# Tuning a nanobody against an HPt domain-containing protein

The target was an HPt domain-containing protein from unclassified Gemmatimonadota.

Target sequence: MVSDDRLEALMRELRAQYLGDADARVAELWSDMARVEAGEREALDELRRRFHKLAGSGGSYGLDDVTTYSREGERAAKRLLDAGAPPDDAAFAELTTHVRHVADAFAAAKNADPGRLTEG

Starting nanobody, numbered sequentially rather than by an antibody scheme: EVQLVESGGGLVQPGGSLRLSCTTSTSLSSILEIGWYRQAPGKQRELVASILRRGIADYADSMKGRFTISRDNARNTVFLEMNNLTTEDTAVYYCNAILVSSSGPFYEYWGQGTQVTVSS

A model of the two together, with the target as the first chain:
């Protein structure tokens, strides 16, 4: 039987890995936004999928804000895909707001977590 | 590397106004999103306002109606006009820029900050 201390240590390590990968996940979201702005149709669905994965995983590591904002981004991207037209300026701005909120949620979690999760 | 230089901070009385400037070493057309964050002592950094290269601005809810973000592409400068200031607005204000293109790498830049102090 795994002790509670051992389980807590494992979960802390998995959370640290998740947070350590956050910069890459955020960079991918921003890269998709640039591709959406350039009119690459596949980029919007790729953005939706990245939001979906983040929404499904954030809560498992105690990052409820990541889940919440990623769900908002996923829903916004899905509405645009269902509409079948490129986003107008307001829709693009809405997607950007969701990406920024996810990025800020990761940054906040890293600052609150002891032992620093990123290396320079 | 892109440099962001903030200016315009200082001491102002409650009810007063300030205009912050962020001058970039690159064309604003190469920056997907540029904006202002602030950090008060003992608090986490929070978004104040941002503006997309497409011209759409976004504001934190608490800033609506008092703050205006704008840009001058010819001078590579983004402005934050702050009105009806209160002591709650005392913070270091940071410029932030997201550079990314559909085929290029992702970069995020921060300025060194400018102090705003609202005191009677």

All structures and outcomes here were computed rather than measured, so they are plausible but unverified predictions.

## Round 1: D58E

The binder's D58, in CDR2, hydrogen-bonded to target T97 and formed a salt bridge with target R100. What D58E did to predicted binding was weaken it. The variant could not be placed reliably on the target. Since the charge was unchanged, the extra methylene may have carried the carboxylate out of position.

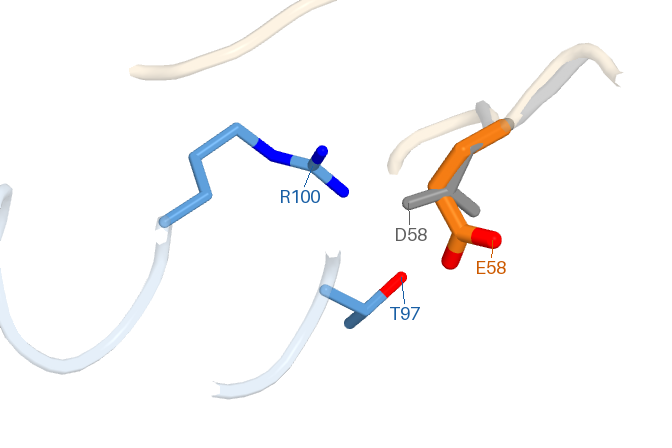
D58E beside target T97 and R100, with the old side chain in gray, the new one in orange and target residues in blue. In every panel, a dashed line is a polar contact in that particular model; the text counts only contacts that most of the models share.

## Round 2: I98L and S102G

In the binder's CDR3, I98 rested against target W30 and S102 against target R35. Should I98L and S102G be made together, the prediction ran, recognition of the target would deteriorate sharply. No dependable binding mode emerged. Leucine's different branching might fit the tryptophan poorly, or glycine might loosen the loop, but the two effects could not be separated.

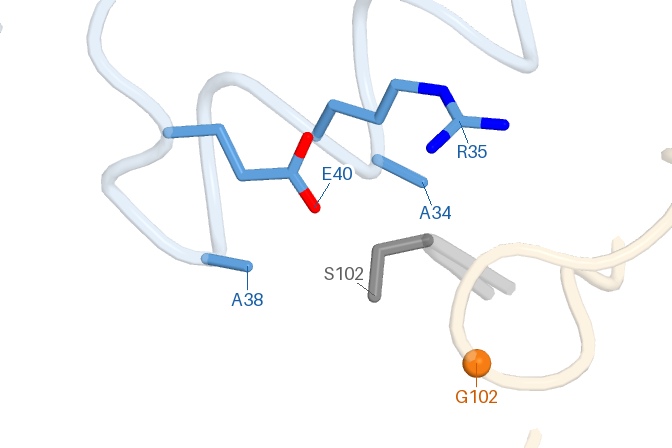
S102G with target A34, R35, A38 and E40.

## Round 3: R54N

The binder's R54, in CDR2, lay against target E37 and F92 and made a salt bridge to D89. With R54N in this binder, predicted binding went down steeply. The docking became uncertain. Asparagine is short and neutral, so it probably lacked the reach and charge that suited this acidic patch.

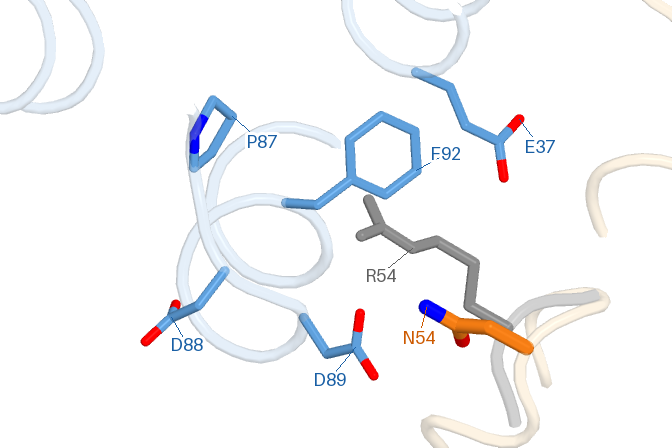
R54N laid onto the earlier design's pose, near target E37, D89 and F92.

## Round 4: R54S

R54S put a small hydroxyl in place of the same arginine, the partner of target D89. Its effect on modelled binding was to weaken it greatly. Again there was no trustworthy pose. Two neutral polar replacements had now fared alike, suggesting that hydrogen-bonding ability was no substitute for a long, positive side chain.

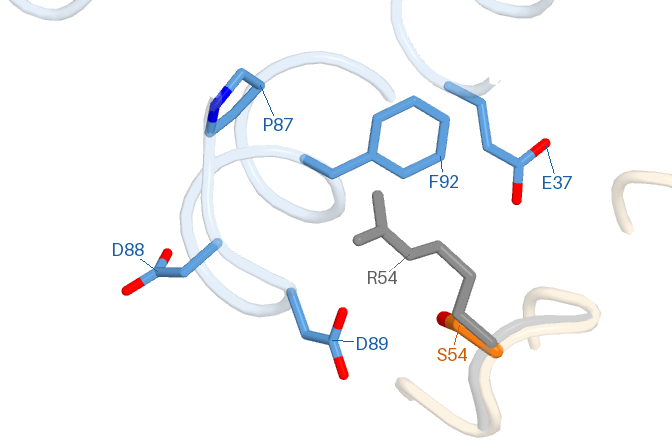
R54S superimposed on the earlier design's pose, near target E37, D89 and F92.

## Round 5: L32H and L52G

The binder's L32, in CDR1, contacted target W30 and F92, while its L52, in CDR2, covered target F92, A93 and T96. With L32H and L52G, recognition was expected to deteriorate badly. The complex had no well-defined arrangement. A polar ring and a deleted side chain together probably stripped the hydrophobic cover from target F92, though either might have done most of the damage.

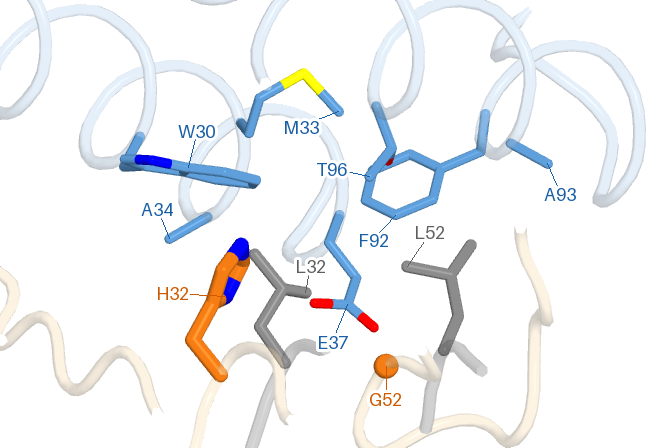
L32H and L52G among target W30, F92, A93 and T96.

## Round 6: F106L

The binder's F106, in CDR3, sat against target A27 and W30. When F106L was made, computed binding fell a long way. The leucine's contacts could not be assigned with confidence. It kept the hydrophobic character, so the likely loss was the broad, flat ring beside the target's tryptophan.

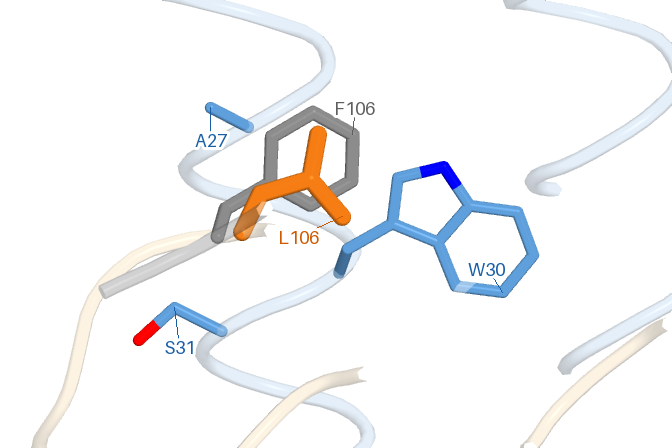
F106L with target A27, W30 and S31.

## Round 7: I98V and S102A

I98V shortened a binder side chain that met target W30, and S102A took the hydroxyl from one that met target R35. What the pair did to predicted binding was weaken it severely. No convincing complex resulted. As in round 2, modest changes at these two positions were costly, perhaps because CDR3 fitted closely, but neither round showed which position mattered.

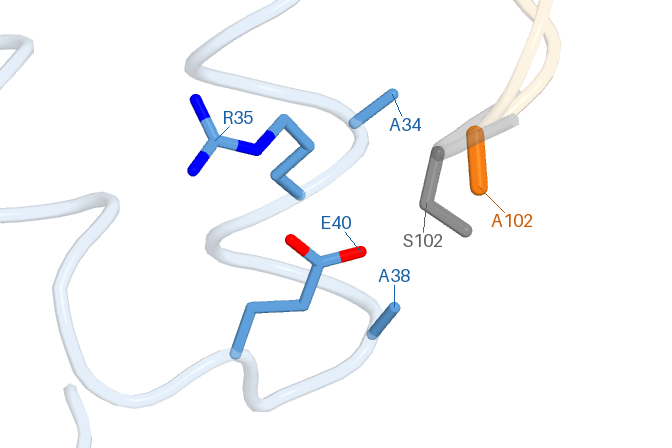
S102A with target A34, R35, A38 and E40.

## Round 8: I56L and S101G

The binder's I56, in CDR2, leaned on target D89 and A93, whereas its S101, in CDR3, only grazed target A34. Were I56L and S101G made, modelled recognition would deteriorate greatly. The binder's placement was left unresolved. Losing the beta branch at 56 and adding flexibility to CDR3 were both plausible causes. The starting sequence remained the best design so far.

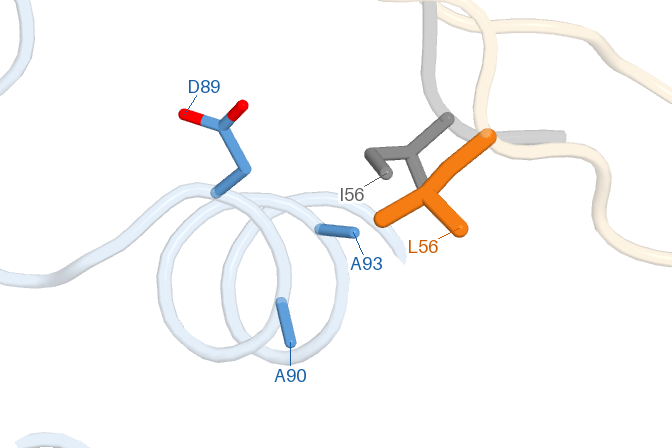
I56L with target D89, A90 and A93.

## Round 9: D58T

D58T put a neutral, branched residue in place of the binder aspartate that engaged target T97 and R100. With this mutation, predicted binding went up substantially, and the variant became the best design so far.

T58 merely brushed target T97, and its salt bridge was gone. Elsewhere, the binder's framework Y37 now lay against target R100 and hydrogen-bonded to it, and binder R53 settled against target E37. Binder L47 lost contact with target R100, as did binder R54 with target F92. Removing the carboxylate may have freed R100 to sit more favorably against the tyrosine. A salt bridge seen in a model is not necessarily worth keeping.

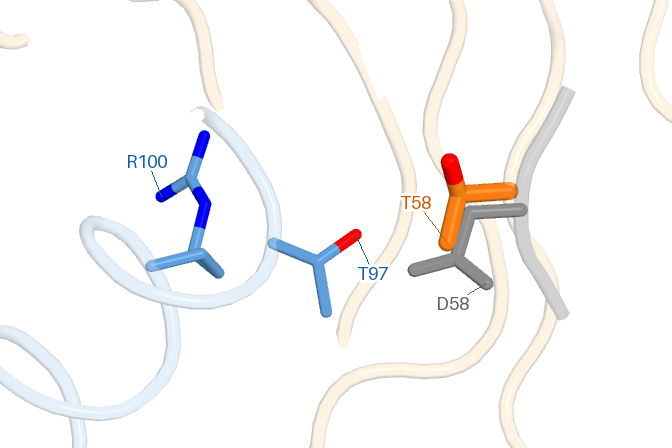
D58T with target T97 and R100.

## Round 10: I34M and I56V

In the T58 design, the binder's I34, in CDR1, had no consistent target contact, and its I56 touched target D89 and A93. What I34M and I56V did to computed binding was strengthen it, and both were carried forward.

V56 kept the same partners, and M34 came just within reach of target R100. Binder E33 gained a hydrogen bond to target T96, and binder L47 returned to target R100. The binder's Y37, L52 and R53 gave up close packing with target R100, T96 and E37, respectively. This looked like a subtle resettling of the interface, with no way to credit either mutation alone.

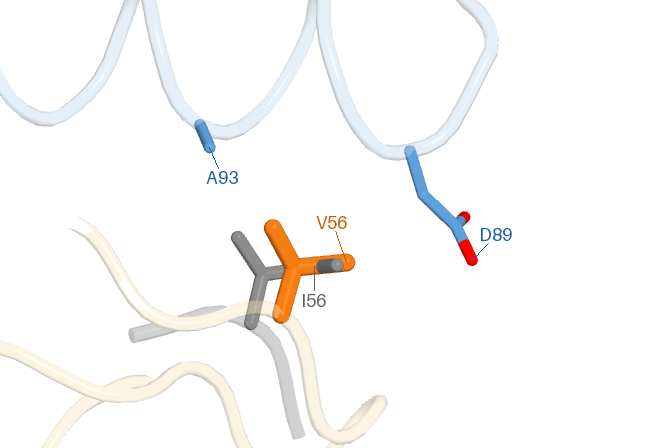
I56V with target D89 and A93.

## Round 11: R54P and V56S

The binder's R54 now lay along target D89 and paired with its charge, while V56 contacted target D89 and A93. Should R54P and V56S be introduced, recognition was predicted to deteriorate drastically. No reliable pose was found. Losing the arginine could have been enough, as in rounds 3 and 4, although proline's backbone constraint and the loss of valine's nonpolar surface may have added to the cost.

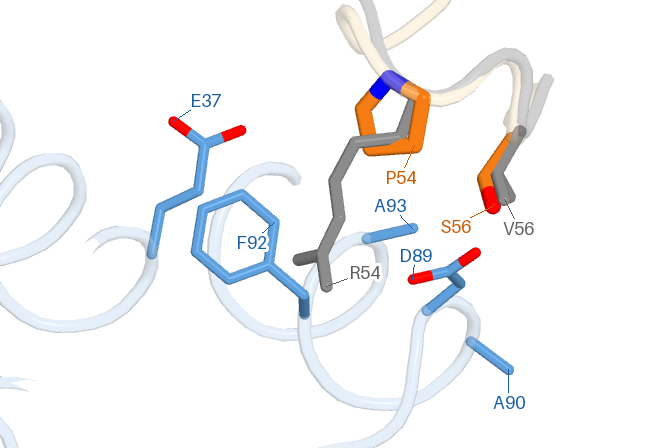
R54P and V56S laid onto the earlier design's pose, near target E37, D89, F92 and A93.

## Round 12: T58E

The binder's T58 made only glancing contact with target A93 and T97. When T58E was made, modelled binding dropped sharply. The variant had no settled position on the target. Threonine had now outperformed both acidic residues, which suggested that this site suited a compact neutral group despite the nearby target R100.

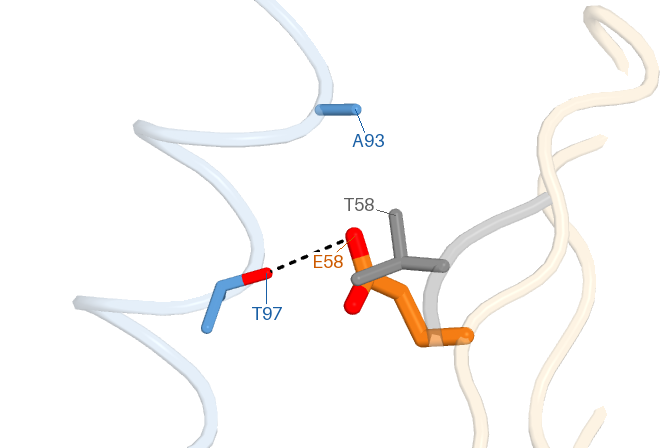
T58E with target A93 and T97.

## Round 13: S30R

The binder's S30, in CDR1, made no lasting contact with the target. What S30R did to predicted binding was leave it about as it was, and the mutation was not kept. The arginine found no steady partner either, presumably because it remained in solvent.

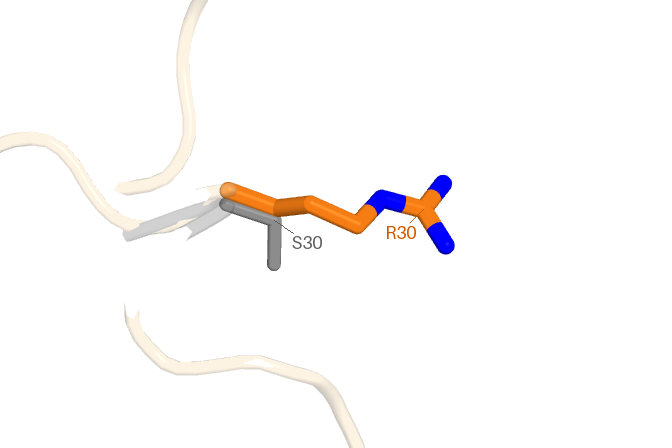
S30R, with no target residue close enough to be drawn.

## Round 14: F106W

F106W enlarged the binder ring that rested on target A27 and W30. With this change, recognition was expected to deteriorate greatly.

W106 kept those neighbors and also reached target V26, and binder L52 regained target T96. However, binder E33 lost its hydrogen bond to T96, and binder S102 came away from target R35. The bulkier indole may have nudged the whole binder, gaining local contact at the expense of fit elsewhere.

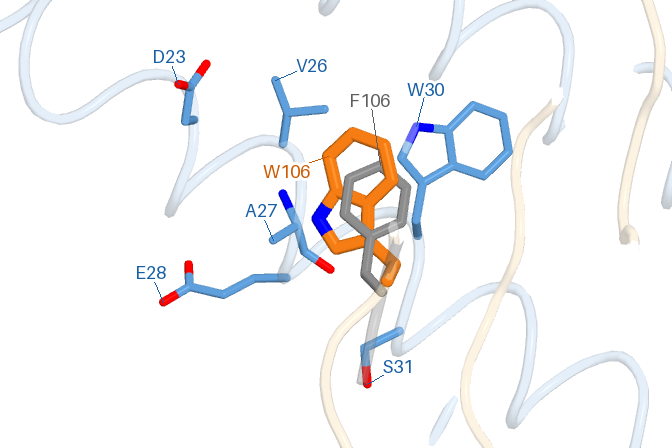
F106W among target residues including V26, A27 and W30.

## Round 15: E33S

The binder's E33, in CDR1, hydrogen-bonded to target T96 and formed a salt bridge with target R100. Once E33S was made, predicted binding went up, giving a new best design so far.

S33 hydrogen-bonded to target R100, with backbone as well as side-chain bonding, and binder L52 again met target T96. The small serine probably let the arginine approach the binder's main chain while avoiding the cost of burying a carboxylate. As at position 58, removing an acid beside R100 had helped.

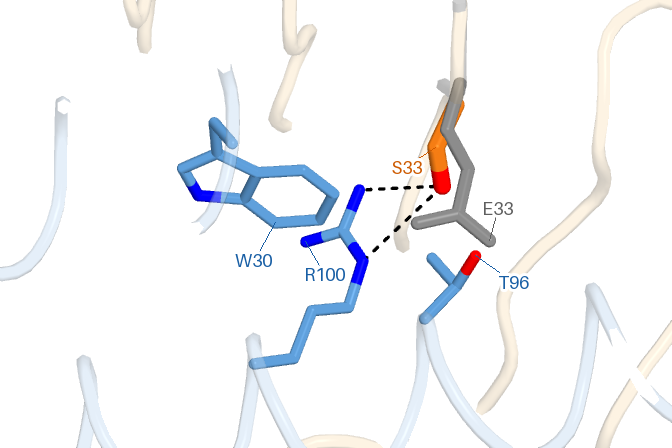
E33S with target W30, T96 and R100.

## Round 16: S33Y and S50E

The binder's S33 hydrogen-bonded to target R100, and its S50, in CDR2, lay against the same arginine. What S33Y and S50E did to modelled binding was weaken it severely.

Y33 contacted target W30, T96 and R100 and still hydrogen-bonded to the arginine, but the backbone bond was lost. E50 only skimmed target T97 and R100, forming no salt bridge. Crowding by the ring or a poorly compensated charge could each have been responsible.

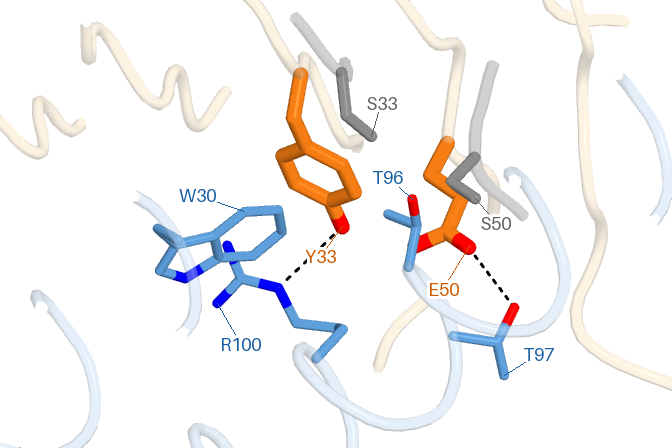
S33Y and S50E with target W30, T96, T97 and R100.

## Round 17: S33N

S33N changed only the binder serine that held target R100, replacing it with a somewhat larger amide. Were it made, computed recognition would deteriorate sharply. N33 hydrogen-bonded to R100, but the backbone bond again disappeared. Glutamate, tyrosine and asparagine all lacked that interaction, so serine's advantage probably lay in being small enough to allow it.

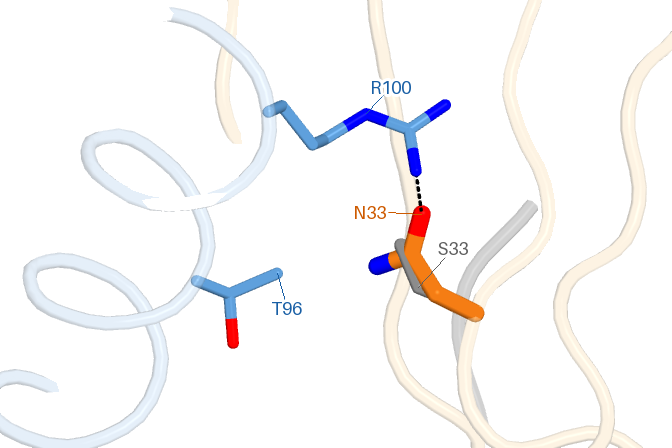
S33N with target T96 and R100.

## Round 18: F106Y

F106Y added a hydroxyl to the binder ring lying against target A27 and W30. With it in place, predicted binding stayed roughly put, and phenylalanine was retained. Y106 touched the same residues. Taken with the leucine and tryptophan results, this suggested a site sized for a single aromatic ring and indifferent to the hydroxyl.

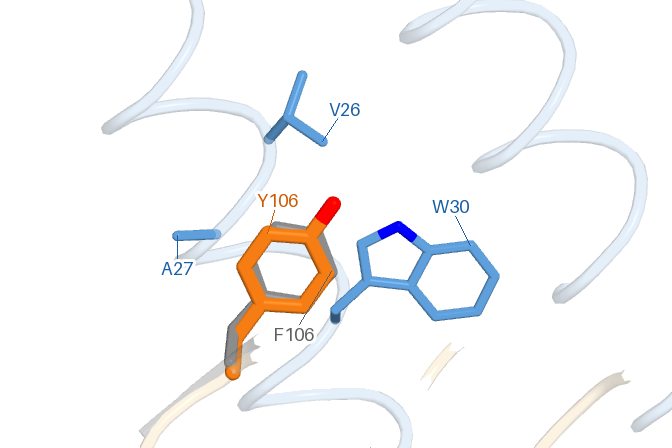
F106Y with target V26, A27 and W30.

## The final design and what the target wants

The best design overall came from round 15. It carried E33S, I34M, I56V and D58T, had a confidently modelled interface, and was predicted to bind far better than the starting nanobody.

Final sequence: EVQLVESGGGLVQPGGSLRLSCTTSTSLSSILSMGWYRQAPGKQRELVASILRRGVATYADSMKGRFTISRDNARNTVFLEMNNLTTEDTAVYYCNAILVSSSGPFYEYWGQGTQVTVSS

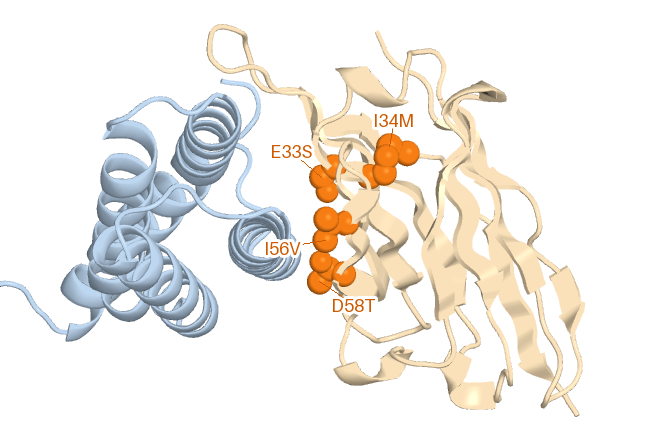
The whole final complex, with the target in pale blue, the binder in pale orange and the side chains that differ from the start as orange spheres.

On this largely helical surface, the predictions favored surrounding target R100 with neutral partners. The binder's S33, Y37 and N96 supplied hydrogen bonds, L47 and S50 supplied packing, and Y37 also bonded to target D104. Serine did best at binder position 33 and threonine at 58. Acids at either position, and larger residues at 33, were disfavored.

Around target W30 and F92, the predictions favored closely fitted hydrophobic side chains: the binder's L32, L52, I98 and V100, with phenylalanine or tyrosine at 106 rather than leucine or tryptophan. At the edges, binder V56 met target D89 and A93, and binder S102 met target R35. Of these positions only 106 was varied alone, so the individual needs of the others were less certain.

At the target's acidic patch, the favored design kept positive charge, with binder R53 paired to target E37 and binder R54 to target D89. Every variant that replaced R54 was predicted to bind far worse, making that long, basic side chain one to preserve.